User: The target is a pentatricopeptide repeat-containing protein from flowering plants: MRLQGRKPDAGLFGKLIVGLCDAGRAVEAANYLDEMVLAGIEPNRVTWSLHARINNSVLTALCAKGELDRAFRMYQSTRTRSISTEPATFHLLVESFSKTNNIEKAAHVMLDMLAERCIPEQETWDVVISGYWSKKKVRQEAEETWNQLAVS

The starting design is a 94-residue minibinder: SKIIKDKKLLNEFLDIAEKSFLKLIKKYDDEEIIDYIKEFISILKKDNPDIKKKIKELIKKIKKKYDKNPDKRKAYDKLFAFIKALILILYINK

The two are predicted to dock like this:
Amino acid sequence: MRLQGRKPDAGLFGKLIVGLCDAGRAVEAANYLDEMVLAGIEPNRVTWSLHARINNSVLTALCAKGELDRAFRMYQSTRTRSISTEPATFHLLVESFSKTNNIEKAAHVMLDMLAERCIPEQETWDVVISGYWSKKKVRQEAEETWNQLAVS
Amino acid sequence: SKIIKDKKLLNEFLDIAEKSFLKLIKKYDDEEIIDYIKEFISILKKDNPDIKKKIKELIKKIKKKYDKNPDKRKAYDKLFAFIKALILILYINK
Repeated sequence: MRLQGRKPDAGLFGKLIVGLCDAGRAVEAANYLDEMVLAGIEPNRVTWSLHARINNSVLTALCAKGELDRAFRMYQSTRTRSISTEPATFHLLVESFSKTNNIEKAAHVMLDMLAERCIPEQETWDVVISGYWSKKKVRQEAEETWNQLAVS
Repeated sequence: SKIIKDKKLLNEFLDIAEKSFLKLIKKYDDEEIIDYIKEFISILKKDNPDIKKKIKELIKKIKKKYDKNPDKRKAYDKLFAFIKALILILYINK
């Protein structure tokens, strides 16, 4: 897409970005989403749903390609910009972080799910619990975590 | 120490978490561990001023059983993993 000498809108970016996600070209889609943000193209009353679709498509594509560090940074940006995260995207992020032993990131996303009244399904819980089972000294860590919380 | 204030939402979240763990622990066929899960979930659902004390007492009780039953340590490790997951999610400071 050429941006020189023209002011692209969210519709033009959306068509390109979603198409790249559908083609499995997650990194290119994420690069164009970064360009959209840098160009100052922000959601408004009319375009909120389009921005949500664009961001959730990129997050989904990044997770599918295993680009999880970038997915988390993009997720944080999406939250900072107050763009809604779809239930399916929440579940995918939790599963992706749990399967790669990023338990703290998975917990962070699950807390965000609760804040939006999005209840994890049983299959999502299955993956989260399995991720915690892979950590050594889990029994000791549970007691230490509670002791830390009790002090506060 | 942040606690989820929407009691209905918390109970729904805990019910699904309990179902998931019971499914995953089923292969161990251990009624004592099932009882501990139910006790832990009950403590979280009541959300009263002594919740921290009750969780600490439960963890100590489970730890004593863990120490006495080396042949069940795999199942107890999974129980502690569940407890840690819920504590981390519900009480993590931001």

Where do they meet?

Model: On a mostly helical target surface. Binder helix 1 lies against target Trp125 and Ile129, helix 3 reaches Arg139 and Trp146, and helix 4 spans both regions. All structures and binding changes here are computed, not measured in a lab. Each mutant is built on and compared with the reference, the best design so far.

User: I'm considering ordering Ile16Ser. This helix 1 isoleucine rests against target Ile119, Glu121 and Trp125. Does the mutant bind better or worse?

Model: Far better, by prediction, and it becomes the reference. Ser16 hydrogen-bonds to the backbone of target Pro120. A small polar side chain probably suits this loop's exposed backbone better than a branched hydrocarbon does.

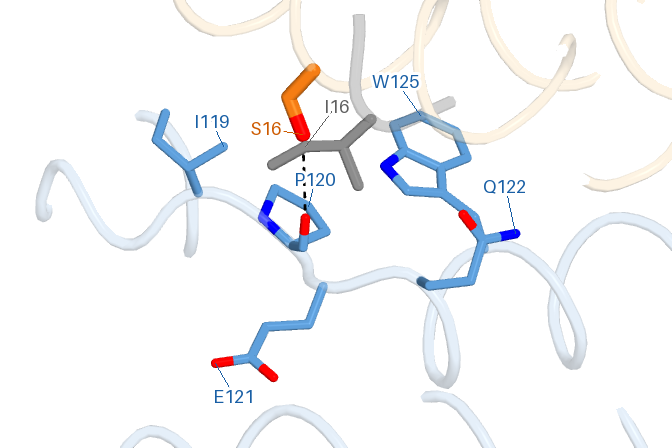
Ile16Ser near target Pro120 and Trp125, with the old side chain gray, the new one orange and target residues blue. Throughout, dashed lines are the polar contacts of just the one model drawn; the text goes by what most predictions agree on, which may be fewer bonds.

User: Ala85 in helix 4 only grazes target Val128. Would you expect Ala85Ile to help?

Model: No, predicted engagement is essentially unaffected, so the reference stays. Ile85 reaches target Ile103, Val128 and Ile129, but the added packing brings no evident benefit.

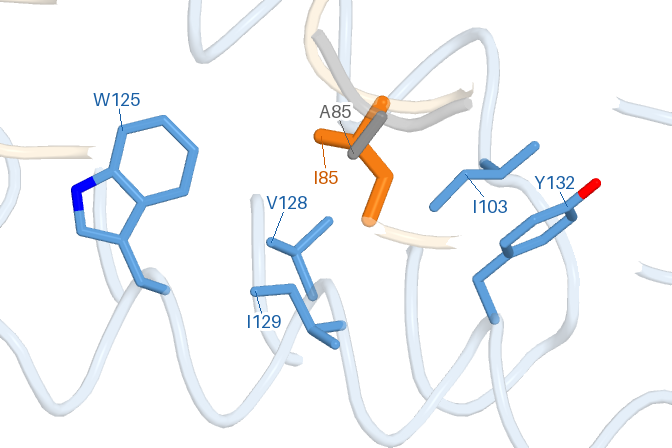
Ala85Ile with target Ile103, Val128 and Ile129.

User: Lys56 in helix 3 brushes target Trp146. Does Lys56Trp improve binding?

Model: No, predicted binding declines, and lysine stays. The new ring lies against target Trp146, so the contacts don't explain the drop.

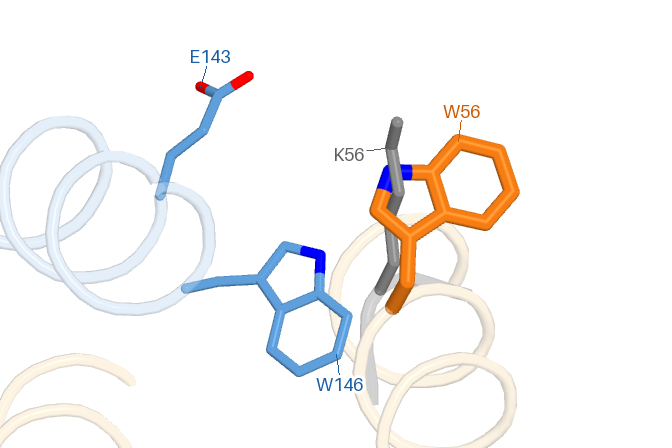
Lys56Trp with target Glu143 and Trp146.

User: Will Leu24Met, Lys84Val, Leu88Lys and Tyr91Leu strengthen engagement? Leu24 touches target Asp126 and Ile129. In helix 4, Lys84 pairs with target Glu141, Leu88 meets Thr145 and Leu149, and Tyr91 meets Trp146.

Model: Yes, modelled engagement is stronger, making this the reference. Lys88 forms a salt bridge with target Glu104, Val84 sits against Tyr132, Glu141, Ala142 and Thr145, and Leu91 meets Leu149. Met24 keeps the same partners. Moving the positive charge from 84 to 88 may help, though no replacement is isolated.

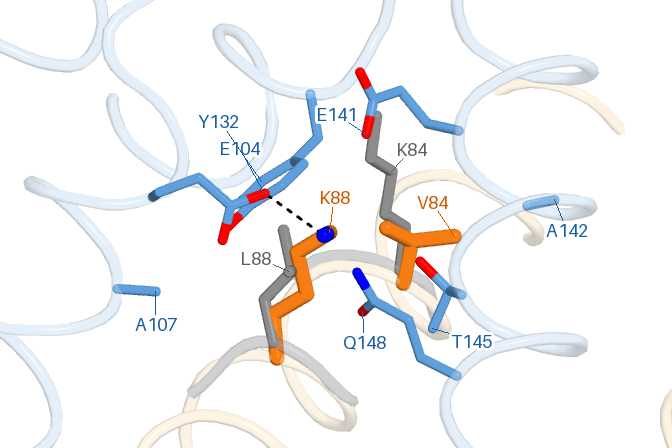
Leu88Lys and Lys84Val with target Glu104, Tyr132 and Glu141.

User: Is a mutant with Lys56Asp, Ile59Val, Leu86Ile and Lys88Arg better or worse? Besides Lys88's salt bridge, Lys56 skims target Ala150, Ile59 touches Trp146 and Leu86 touches Trp125.

Model: Neither; the prediction is about the same, and the reference holds. Arg88 trades target Glu104 for hydrogen bonds to Thr145 and Gln148, perhaps an even exchange. Val59 and Ile86 keep their tryptophan partners, while Asp56 has no stable contact.

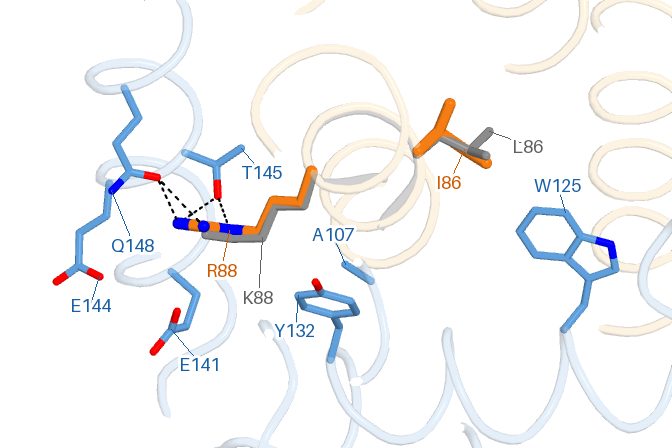
Lys88Arg and Leu86Ile with target Trp125, Thr145 and Gln148.

User: Should Ala17Gly, Ser20Thr and Lys63Asp help? Ala17 and Ser20 touch target Trp125, Ser20 also hydrogen-bonds to Gln122, and Lys63 lies against Trp146 near Arg139.

Model: Yes, they are predicted to help, and all are carried forward. On helix 3, Asp63 and the existing Asp67 now form salt bridges with target Arg139. Thr20 contacts target Gln122, Trp125 and Asp126, while Gly17 makes little contact. Turning repulsion into attraction is a plausible reason, though the replacements share the credit.

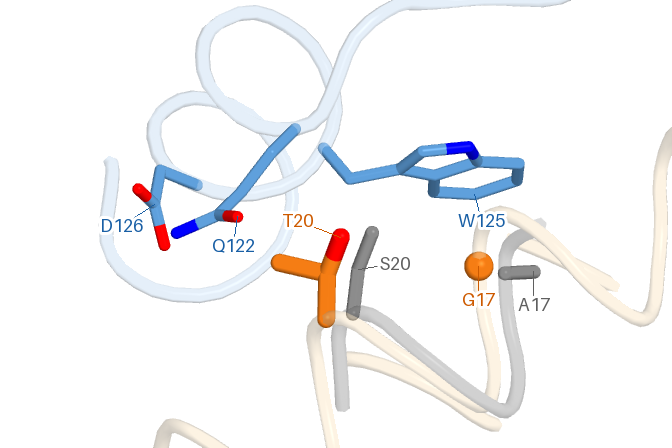
Ser20Thr and Ala17Gly with target Gln122, Trp125 and Asp126.

User: Does binding improve with Phe13Leu, Asp67Ser, Leu91Ile and Lys94Gln? Phe13 in helix 1 nestles among target Met110, Leu114, Pro120 and Trp125. Asp67 pairs with Arg139, Leu91 meets Leu149, and the terminal Lys94 grazes Leu111.

Model: No, computed binding declines, so none is kept. Leu13 falls short of target Met110, Ser67 loses the salt bridge, and Ile91 scarcely reaches Leu149. Gln94 remains peripheral. Poorer filling of the hydrophobic patch may contribute.

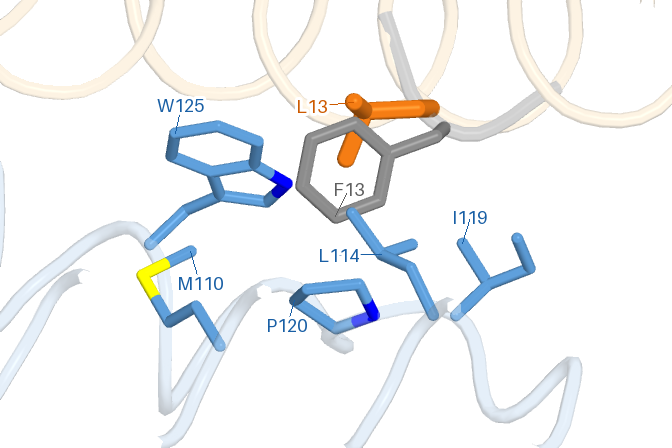
Phe13Leu with target Met110, Leu114, Pro120 and Trp125.

User: Will Thr20Asn, Tyr66Lys and Lys94Leu make the binder engage more strongly? Thr20 touches target Gln122, Trp125 and Asp126, Tyr66 leans on Arg139, and Lys94 skims Leu111.

Model: No, less strongly in the prediction, so the reference stands. Asn20 loses target Asp126, Lys66 hardly touches Arg139, and Leu94 has no lasting contact. Losing threonine's branched shape or placing a positive charge near arginine could be responsible.

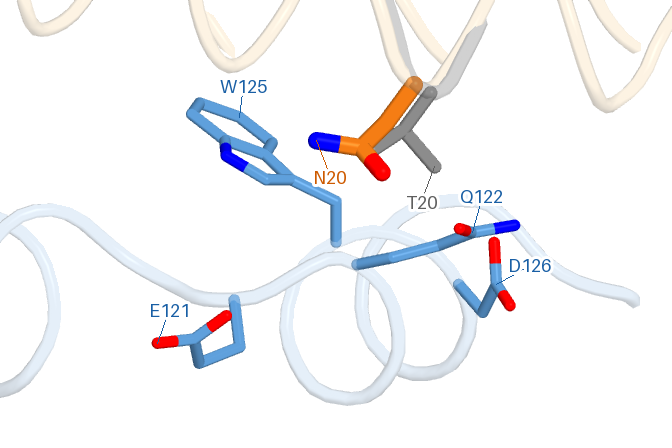
Thr20Asn with target Gln122, Trp125 and Asp126.

User: Suppose I order Leu9Phe, Ala85Lys and Ile89Leu. Leu9 touches target Leu114 and Arg117, Ala85 grazes Val128, and Ile89 in helix 4 fits against Ala107, Met110 and Leu111. Better or worse?

Model: Far worse; predicted binding drops sharply, and the mutant is set aside. Phe9 adds target Ile119, Lys85 presses on Val128, and Leu89 shifts from Ala107 toward Leu114. Binder Lys88 also loses packing against target Ile103 and Glu104. A charge in hydrophobic surroundings at 85 is one suspect, the altered shape at 89 another.

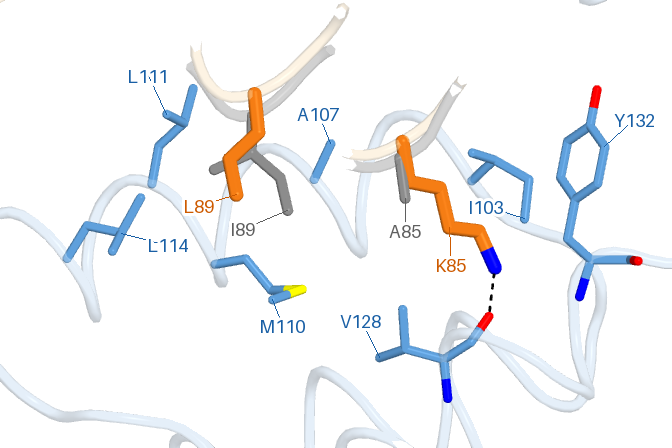
Ile89Leu and Ala85Lys with target Ala107, Met110, Leu111 and Val128.

User: Would you expect Ile3Leu, Tyr66Asp and Lys94Met to help? Ile3, in the opening loop, touches target Leu114 and Ala115, while Tyr66 meets Arg139 and Lys94 brushes Leu111.

Model: No, modelled engagement seems unaffected, and the reference stays. Leu3 and Asp66 make no stable contact, Met94 remains marginal, and binder Asp67 loses its salt bridge. The lost contacts therefore look dispensable.

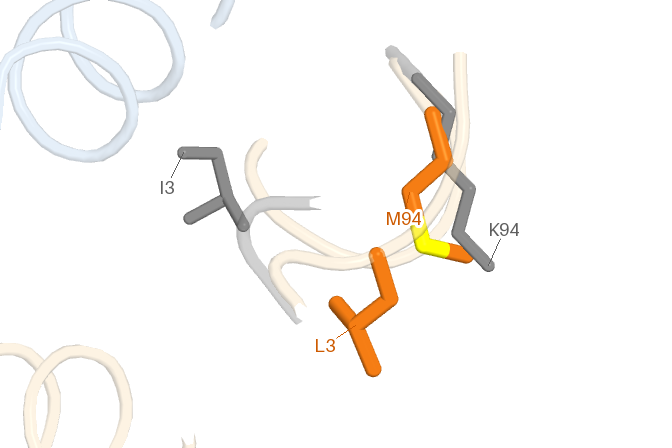
Ile3Leu and Lys94Met, with the old binder laid onto the new pose and no target residue close enough to draw.

User: Compared with the reference, do Phe21Gln, Ile89Val and Lys94Gln improve binding? Phe21 in helix 1 covers target Ile129, Ile89 meets Ala107, Met110 and Leu111, and Lys94 grazes Leu111.

Model: No, predicted binding declines steeply, and none is kept. The mutant cannot be placed reliably on the target, so its contacts are unknown. Weakening two hydrophobic contacts together may be the cause.

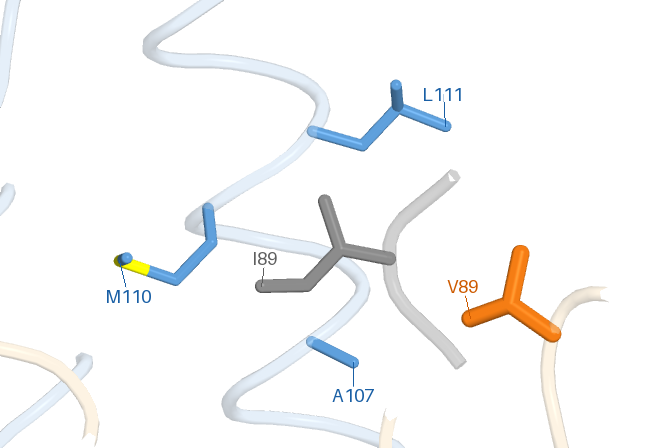
Ile89Val laid onto the earlier design's pose, with target Ala107, Met110 and Leu111.

User: Will Phe21Ile, Phe82Val, Val84Leu and Ile89Glu strengthen engagement? Both phenylalanines touch target Ile129, and Phe82 also meets Trp125. Val84 contacts Ala142, Thr145 and Trp146, and Ile89 covers the Met110 patch.

Model: No, expected engagement is far weaker, so the reference holds. Ile21 keeps target Ile129, but Val82 loses Trp125, Leu84 loses Thr145, and Glu89 only skims Ala107 and Leu111. A carboxylate probably suits that nonpolar patch poorly, although the other replacements may add to the loss.

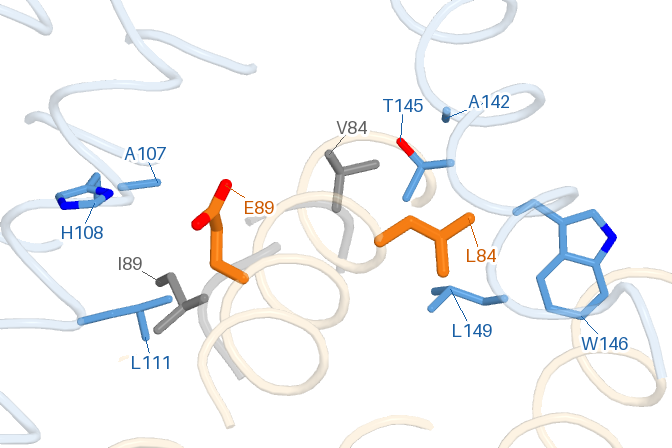
Val84Leu and Ile89Glu with target Ala107, Leu111, Ala142 and Trp146.

User: Is binding better or worse with Ser16Gln, Val84Lys, Ile92Lys and Asn93Lys? Ser16 now hydrogen-bonds to target Trp125, Val84 meets Ala142, Thr145 and Trp146, Ile92 touches Gln148, and Asn93 brushes the helix around His108.

Model: Much worse, by prediction, and nothing is carried forward. Gln16 touches target Ile119 and Trp125 without the hydrogen bond. Lys84 pairs with Glu141 but gives up Thr145 and Trp146, and the other new lysines make little or no contact. This fits a preference for compact residues at 16 and 84, without proving it.

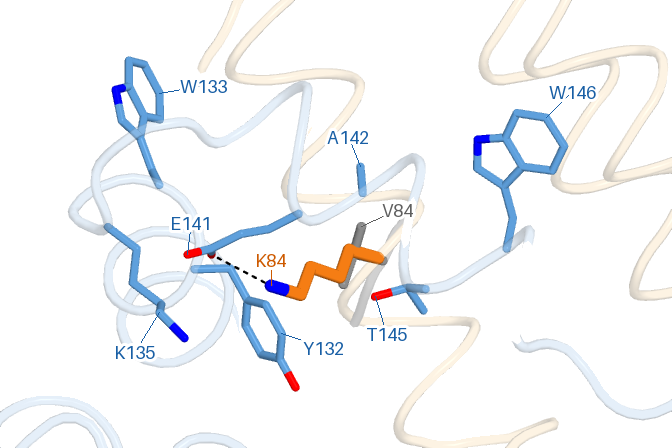
Val84Lys with target Glu141, Ala142, Thr145 and Trp146.

User: Should Phe21Met, Asp35Lys, Ile59Leu and Phe80Tyr help? Phe21 touches target Ile129, Asp35 in helix 2 has no stable partner, Ile59 meets Trp146, and Phe80 in helix 4 meets Val138, Arg139 and Trp146.

Model: No, computed engagement is about the same, and the reference stays. Met21 and Leu59 keep their partners, Lys35 finds none, and Tyr80 exchanges target Trp146 for Ala142. These interface positions seem to tolerate similar side chains.

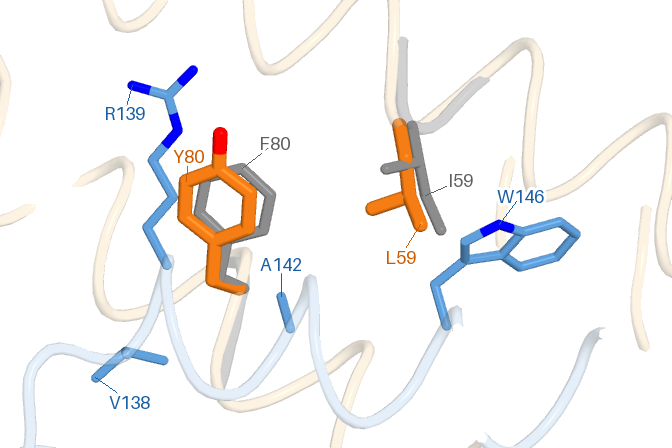
Phe80Tyr and Ile59Leu with target Val138, Arg139, Ala142 and Trp146.

User: Lys23 in helix 1 just reaches target Gln122. Does Lys23Leu improve binding?

Model: No, predicted binding is on a par, so lysine stays. Leu23 touches target Gln122 just as lightly, probably too little for its chemistry to matter.

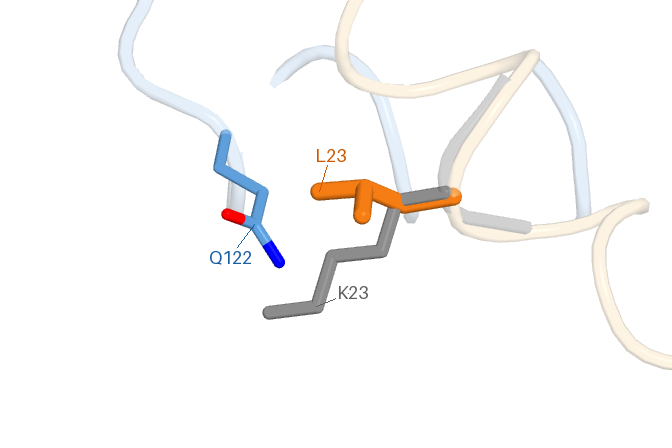
Lys23Leu with target Gln122.

User: Will Phe80Tyr alone, at the ring lying against target Val138, Arg139 and Trp146, let the binder engage more strongly?

Model: No, about as strongly in the prediction, and the reference is unchanged. Tyr80 keeps those partners, suggesting that the ring does the work and the hydroxyl adds little.

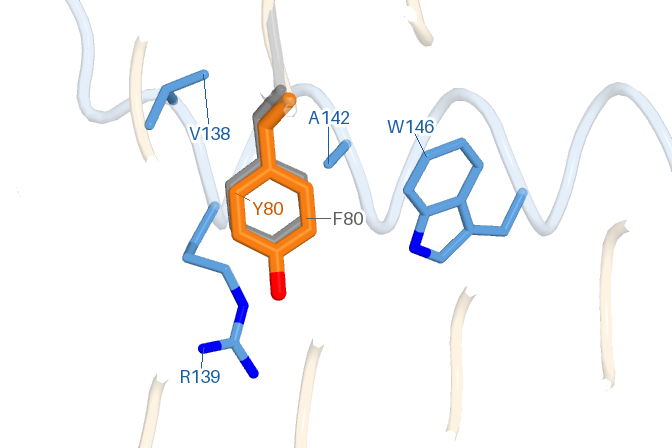
Phe80Tyr with target Val138, Arg139 and Trp146.

User: Which design is best overall?

Model: The one carrying Ile16Ser, Ala17Gly, Ser20Thr, Leu24Met, Lys63Asp, Lys84Val, Leu88Lys and Tyr91Leu. It is predicted to bind far better than the start, with a confidently modelled interface: SKIIKDKKLLNEFLDSGEKTFLKMIKKYDDEEIIDYIKEFISILKKDNPDIKKKIKELIKKIDKKYDKNPDKRKAYDKLFAFIVALIKILLINK

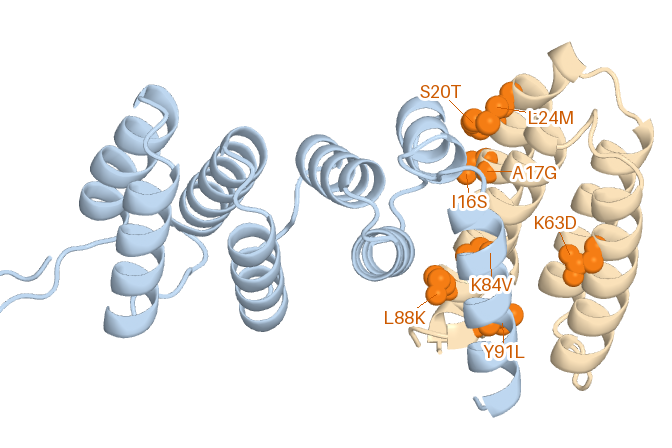
The final complex, with the target pale blue, the binder pale orange and side chains that differ from the start as orange spheres.

User: What does this target want from a binder?

Model: The predictions favor a hydrophobic center with well-placed polar groups around it. Binder Phe13 and Ile89 cover the patch around target Met110, Phe21, Phe82 and Leu86 cover Trp125 and Ile129, and a compact Val84 fits against Ala142, Thr145 and Trp146.

The clearest preference, and the only gain from a single replacement, is a small polar serine at binder position 16, beside target Pro120 and Trp125. Grouped replacements also favor threonine at 20, an acid at 63 facing target Arg139, and a long basic side chain at 88, where lysine reaches target Glu104 and Glu141.

The predictions argue against tryptophan at 56 and, less certainly because other replacements accompany them, against shrinking Phe13, reshaping Ile89, or putting charges at 84, 85 or 89. Extra packing alone, as with isoleucine at 85, does not ensure better predicted binding.